Substitutions in a minibinder against a bacterial GIY-YIG domain-containing protein

Our target is a bacterial GIY-YIG domain-containing protein.

Target sequence: MLWTVYVLVSNSSSRSYVGITKDLDRRLQQHNGELPGGARTTTHGRPWKIGVRYGPFEERGEAQRVEYEVKKRRGADRLVWVPAAPGI

Starting minibinder: SVREVIDLSFDVLRKMRELVQKTVDSGLSRAQKRAILAQHLQGAEDQRNILKDLYKTSKKDPNVSQDAIRQIAELIIEFKEVIDHLRQQLS

In silico complex, binder last:
């Protein structure tokens, strides 16, 4: 299984959450409280939807570098950022 | 709130249109342009899906104004236009 970087957006607020996973469908269910093991920061703002995703990546370190880049941005910038674009 | 989601979605739409046009007009290689535009296409499709779900729930919610519902419908149409443009660029 390969790594995916994802940005979740709240369907009830302007909040977003950035993470990495090997199983995006299962991870989304966890954040929405449909499965155990979510994050404390995502218990508020449900339901969550996938706003953007990156990958797949073979190595966790590669995904973590992309996650870091996405986390530097806020608001809409997290949802339009593209790793292939020069100067970003 | 639904207002916060709508406001964010208009920001995404505006920024995405700007970035897509910048990519199209750039001196980047064809391969680089295609990679960037393909990522934007996935994002626009995901945004439109979010807005369709929001539209369905907002129509059932008496606390959501008719103006907000109209704006969600407008955003769904606008993101479809972006998707169609991107698909044409990538065809």

All structures and binding effects here are model predictions, so experiments might show something different.

We begin with p.Ile36Val, in the binder's second helix. Against the target, this form is predicted to perform on a par with the starting design. Valine is one carbon smaller than isoleucine, yet it still rests against the target's Val82, Ala84 and Ala85. The starting design remains the current lead.

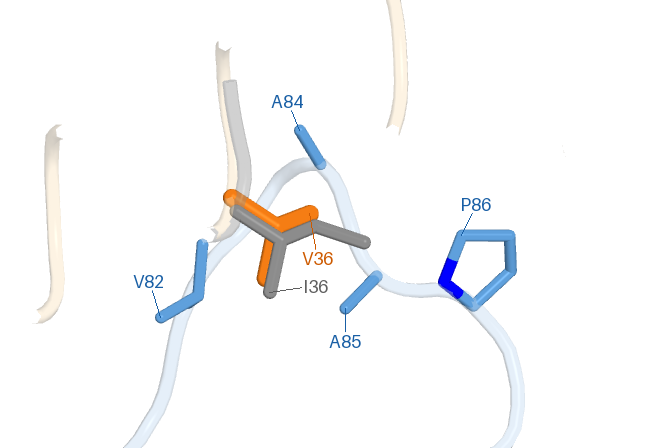
Here is p.Ile36Val, old side chain gray and new orange, with target Val82, Ala84, Ala85 and Pro86 in blue. These views use one predicted model apiece and draw its polar contacts as dashes; the text follows the consensus of the predictions, so the two can differ.

In this binder, p.Ser1Arg with p.Gln42Ile reduces predicted binding. Binder Ser1 makes a backbone-to-backbone hydrogen bond with target Ser12, and Gln42, in the second helix, bonds to the backbone of target Arg53. The replacements touch the same partners without those bonds, a loss that probably outweighs a new bond from binder Glu4 to the backbone of target Ser14.

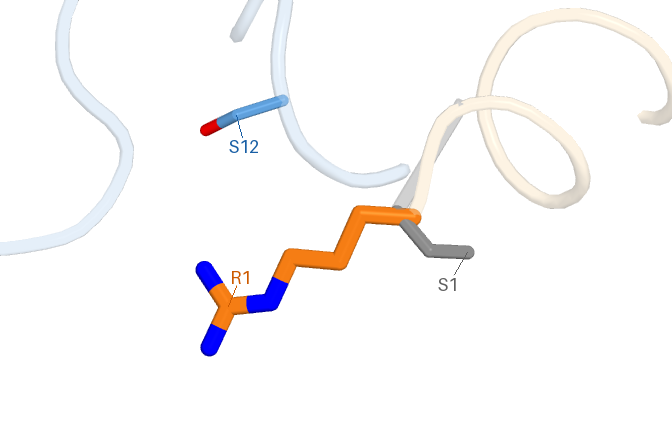
We see p.Ser1Arg beside target Ser12.

What p.Gly43Ser and p.Gln47Phe do together, basically, is boost predicted binding. Both sit in the second helix. Binder Gln47 only grazes target Gly51 and Leu79, whereas phenylalanine settles against Leu79, a natural hydrophobic partner. Position 43 stays in light contact. We cannot divide the credit from this mutant alone, and both substitutions enter the current lead.

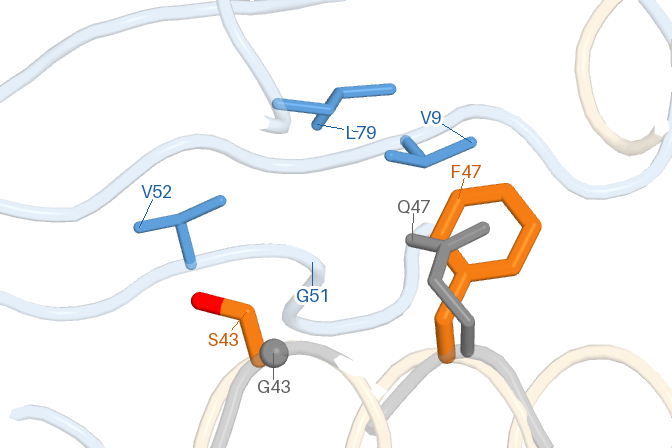
These are p.Gln47Phe and p.Gly43Ser with target Val9, Gly51, Val52 and Leu79.

Computationally, the binder carrying p.Asp46Ala binds favorably compared with the current lead. This second-helix position gives up a salt bridge to target Arg53 and lies against target Gly51 instead. Binder Phe47 now reaches target Val9, and binder Leu8 reaches target Ser14. A small, uncharged side chain may let the helix fit the target's strand more snugly. We carry Ala46 forward.

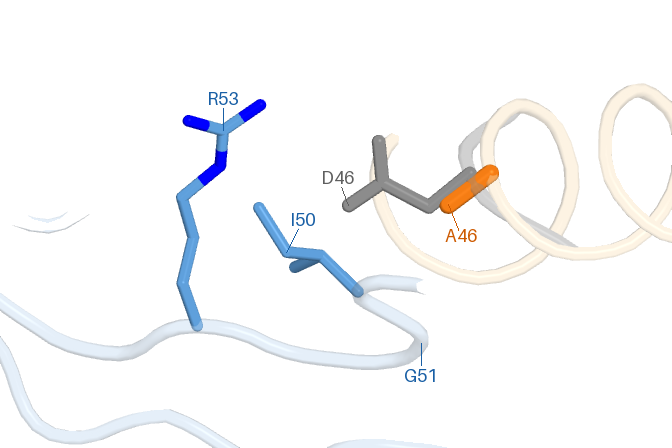
This is p.Asp46Ala with target Ile50, Gly51 and Arg53.

With p.Val5Tyr and p.Ser43Met installed, we have a predicted equal of the current lead. In the first helix, tyrosine adds target Val9 and Ser10 but drops Ser12. Methionine extends to target Val52, Tyr54, Val80 and Val82. Meanwhile, binder Phe47 and Ile50 lose target Val9, and binder Glu4 loses target Ser14. Gains and losses seem to cancel, and neither substitution is kept.

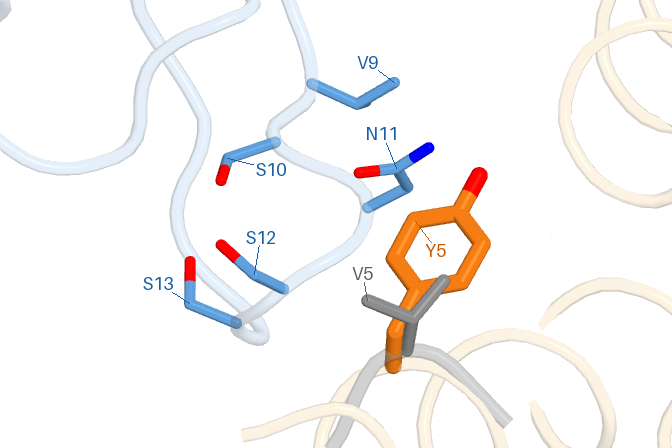
Target Val9 through Ser13 appear around p.Val5Tyr.

Swapped into the current lead, p.Glu4Tyr and p.Leu54Tyr impair modelled binding. In the second helix, Tyr54 keeps leucine's contact with target Asn11, adds a hydrogen bond to its backbone and reaches target Lys49. But the binder's Tyr4 and Val5 lose target Ser13, Val5 also loses target Ser12, and the Ser1 backbone bond disappears. The bulky rings may be loosening the binder's N-terminus from this target loop.

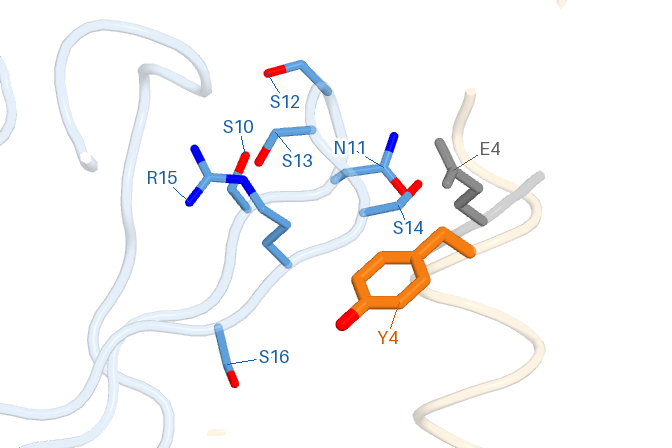
Here p.Glu4Tyr is drawn with target Ser10 through Ser16.

Against the target, the mutant with p.Ala46Ser and p.Ser91Ala is expected to match the current lead, which stays unchanged. Serine at 46 meets target Gly51 just as alanine does, consistent with a preference for small, uncharged residues. Binder position 91, at the C-terminus, has no lasting target contact either way.

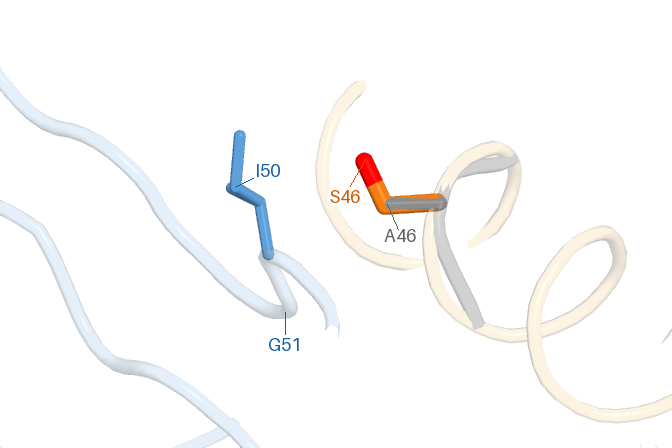
We see p.Ala46Ser with target Ile50 and Gly51.

In this binder, p.Arg3Gln with p.Phe47Asn does not appreciably alter predicted binding. Position 3, in the first helix, stays off the target. Asparagine trades the ring's contacts with target Val9 and Leu79 for a hydrogen bond to the backbone of target Gly51. Binder Leu8 and Ile50 also lose hydrophobic contacts, but binder Ser43 meets target Val52 and bonds to the Leu79 backbone, and binder Asp11 meets target Ala76. Polar bonds apparently compensate. The current lead stands.

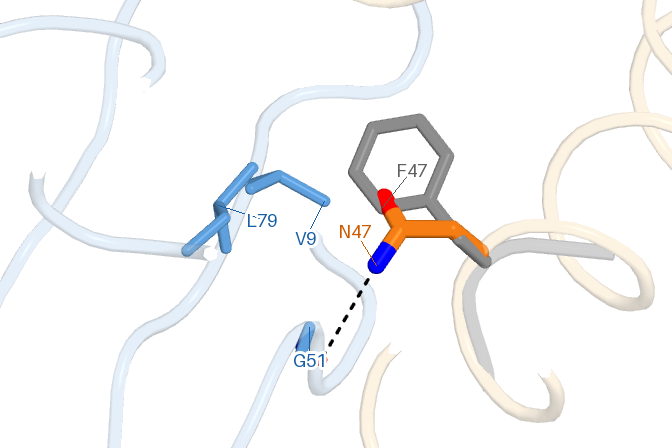
This is p.Phe47Asn among target Val9, Gly51 and Leu79.

What p.Asp11Met and p.Ile50Glu do is sharply reduce predicted binding. The mutant cannot be placed reliably on the target, so we have only the old contacts. Asp11, in the first helix, merely brushes target Ala76, while Ile50, in the second, leans on target Val9 and Lys49. A charge beside that valine could be costly, although the methionine may contribute too.

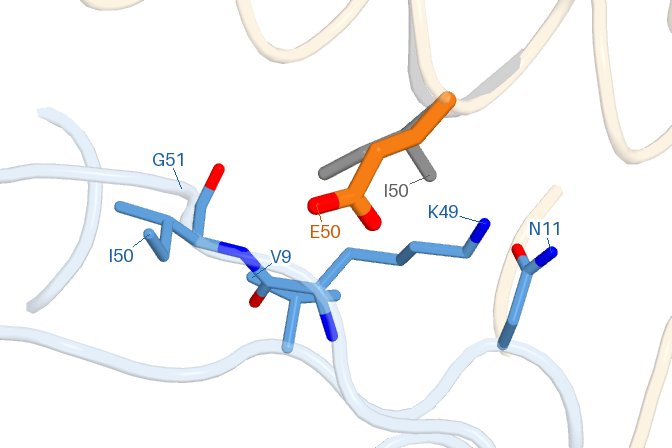
Laid onto the earlier design's pose, p.Ile50Glu appears with target Val9, Asn11, Lys49, Ile50 and Gly51.

Computationally, the binder carrying p.Phe47Ile and p.Ser91Ala compares unfavorably with the current lead. Position 91 again stays clear, so suspicion falls on 47. Isoleucine loses target Val9 and hardly reaches Leu79, and binder Val5, Leu8 and Lys15 shed contacts, despite gains at binder Asp11, His40 and Ser43. Being hydrophobic seems insufficient: isoleucine has neither phenylalanine's reach nor asparagine's side-chain hydrogen bond.

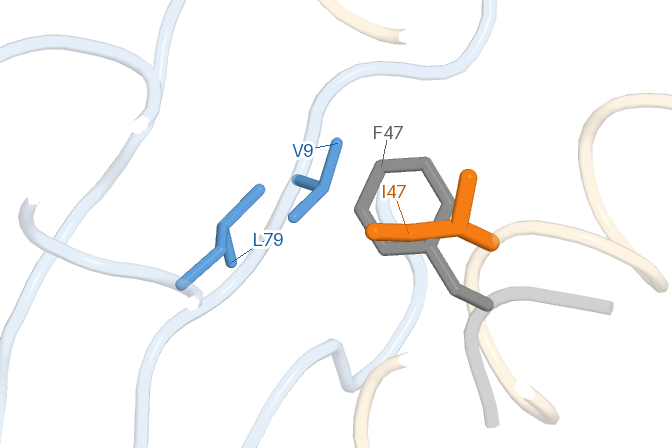
Target Val9 and Leu79 are shown with p.Phe47Ile.

With p.Arg14Lys installed, the binder is expected to prove equivalent. This first-helix position keeps its positive charge, and neither side chain engages the target consistently. The current lead retains arginine.

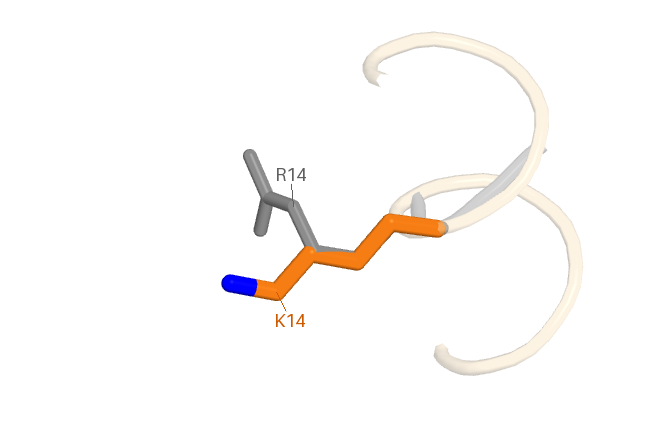
Here is p.Arg14Lys, with no target residue near enough to draw.

Swapped into the current lead, p.Ser43Asn and p.Ile50Ala weaken predicted binding. Asparagine makes firmer contact with target Val52, but alanine keeps only target Lys49 and lets go of Val9. Binder Phe47 loses that valine too, and binder Glu4 loses target Ser14. Uncovering Val9 is a plausible cause, though these substitutions are not separated.

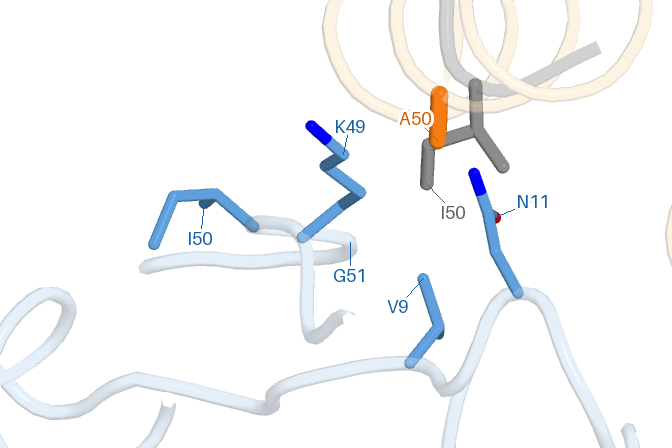
We see p.Ile50Ala with target Val9, Asn11, Lys49, Ile50 and Gly51.

Against the target, the form with p.Gln32Lys and p.His40Phe is predicted to outperform the current lead. Both are in the second helix, where position 32 has no persistent target contact before or after. Phenylalanine keeps histidine's contact with target Val82 and adds Ala85, while binder Leu19 gains target Gly87. A nonpolar ring plausibly suits this hydrophobic loop, though the added charge could also matter. Both substitutions go forward.

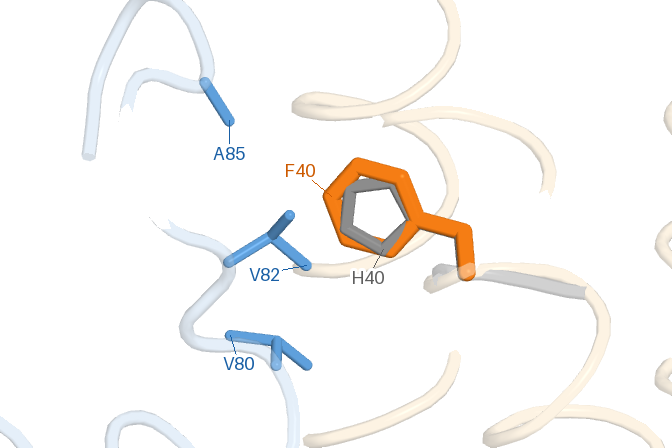
This is p.His40Phe with target Val80, Val82 and Ala85.

In this binder, p.Leu8Val leaves modelled binding about the same. From the first helix, leucine spans target Ser14, Gly75, Ala76 and Leu79, whereas valine retains only Ser14. The contacts do not explain why that costs so little. Leucine stays in the current lead.

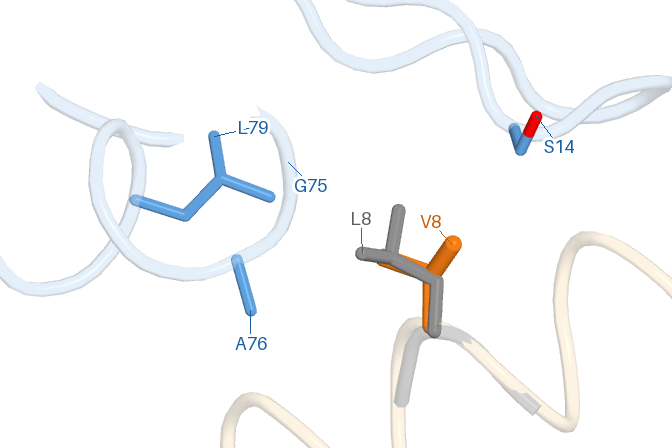
Target Ser14, Gly75, Ala76 and Leu79 appear with p.Leu8Val.

What p.Lys15Phe and p.Gln42His do is greatly reduce predicted binding, leaving no trustworthy model of the complex. In the current lead, first-helix Lys15 lies along target Ala76 and Val80 and forms a salt bridge with Asp77. Phenylalanine cannot supply that charge, and histidine may not reproduce glutamine's bond to the backbone of target Arg53. Either loss, or both, could be responsible.

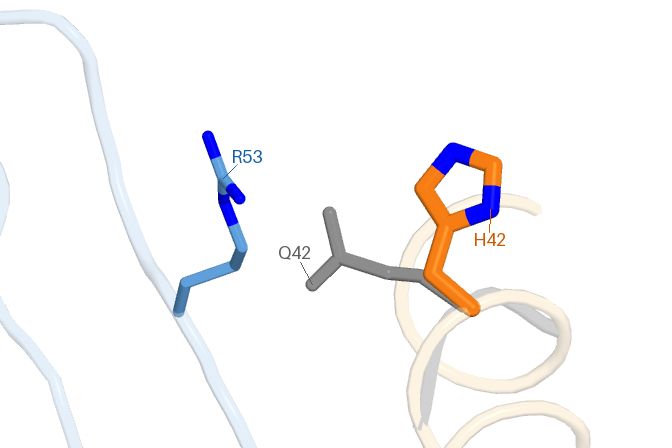
Overlaid on the earlier design's pose, p.Gln42His is shown with target Arg53.

Computationally, the binder carrying p.Glu4Leu and p.Gln42Leu binds less well than the current lead. Binder Leu4 keeps target Ser13 but loses Ser14, and binder Leu42 disengages from target Arg53. Binder Leu8 and Phe47 also lose target Ser14 and Val9, respectively. Both leucines replace polar side chains facing polar groups, which may explain the decline.

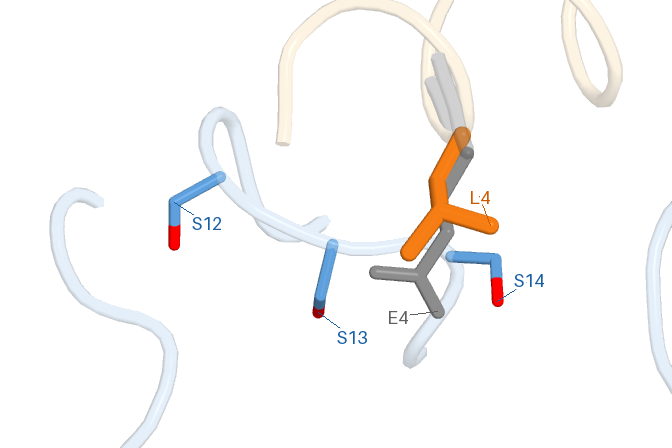
Here is p.Glu4Leu beside target Ser12, Ser13 and Ser14.

With p.Leu8Gly and p.Met16Trp installed, the binder is predicted to be far inferior, and no dependable bound arrangement emerges. Valine is tolerated at position 8, but glycine removes the side chain entirely and tends to destabilize helices. Farther along the same helix, tryptophan may be too large for methionine's place against target Val80. We cannot tell which matters more.

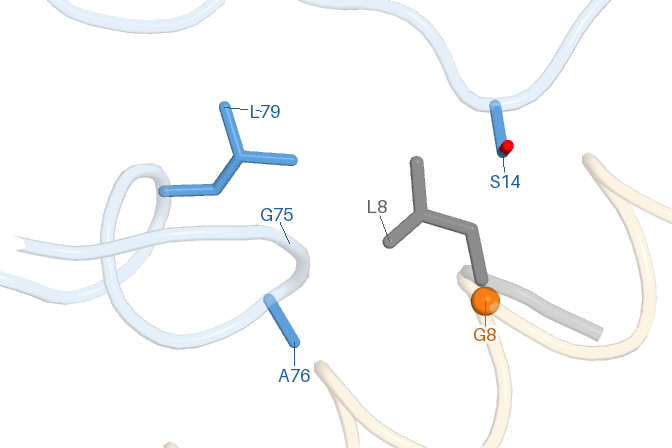
Set on the earlier design's pose, p.Leu8Gly appears with target Ser14, Gly75, Ala76 and Leu79.

Swapped into the current lead, p.Ser43Gly makes little difference to predicted binding. Serine skims target Gly51, Val52 and Leu79, and glycine skims only Gly51. Because this restores the starting residue, it suggests that Phe47 supplies the gain we saw when the two arrived together. Ser43 stays.

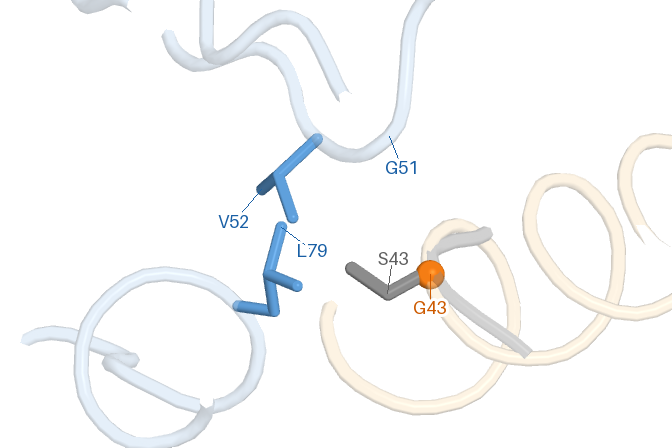
We see p.Ser43Gly with target Gly51, Val52 and Leu79.

Against the target, the form with p.Gln42Met and p.Asp53Ala is predicted to do worse than the current lead. Methionine touches target Arg53 without glutamine's hydrogen bond. Farther along the second helix, alanine gives up the salt bridge to target Lys49 and only brushes Lys49 and Asn11. Either missing polar link might account for the result, and neither substitution is kept.

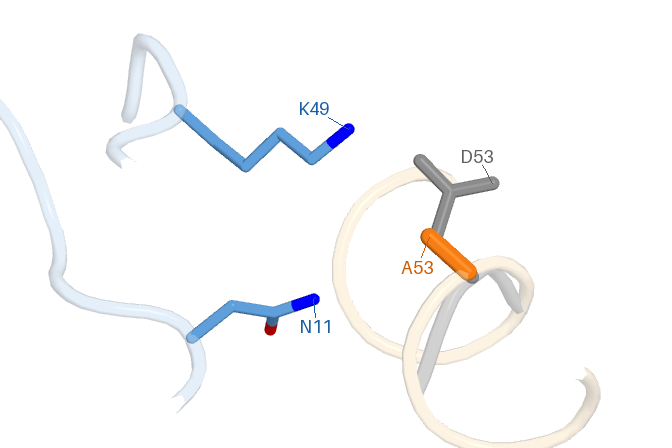
This is p.Asp53Ala with target Asn11 and Lys49.

The best design overall thus carries p.Gln32Lys, p.His40Phe, p.Gly43Ser, p.Asp46Ala and p.Gln47Phe. It is predicted to bind far better than the start, with a confidently modelled interface.

Final sequence: SVREVIDLSFDVLRKMRELVQKTVDSGLSRAKKRAILAQFLQSAEAFRNILKDLYKTSKKDPNVSQDAIRQIAELIIEFKEVIDHLRQQLS

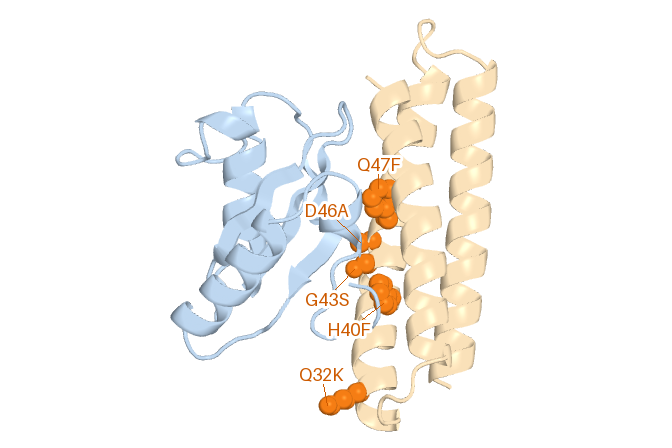
The whole final complex shows the target pale blue, the binder pale orange and the changed side chains as orange spheres.

So what does this target want? Along the binder's second helix, the predictions favor phenylalanine at 40 against target Val82 and Ala85, a small uncharged residue at 46 over target Gly51, and phenylalanine at 47 across target Val9 and Leu79, where asparagine appears to be an alternative. They also favor keeping binder Ile50 against target Val9, along with the polar links: binder Gln42 to the target's Arg53 backbone, binder Lys15 to target Asp77, binder Asp53 to target Lys49, and binder Ser1 and Glu4 along the target's serine loop. Every mutant that replaces Gln42 fares worse, although this evidence, like much of the rest, comes from paired substitutions.

Binder positions 14, 36 and 43 tolerate modest changes, and 8 accepts valine. The predictions argue against aspartate at 46 and, less directly, against isoleucine at 47, glutamate or alanine at 50, tyrosines at both 4 and 54, and glycine at 8 combined with tryptophan at 16.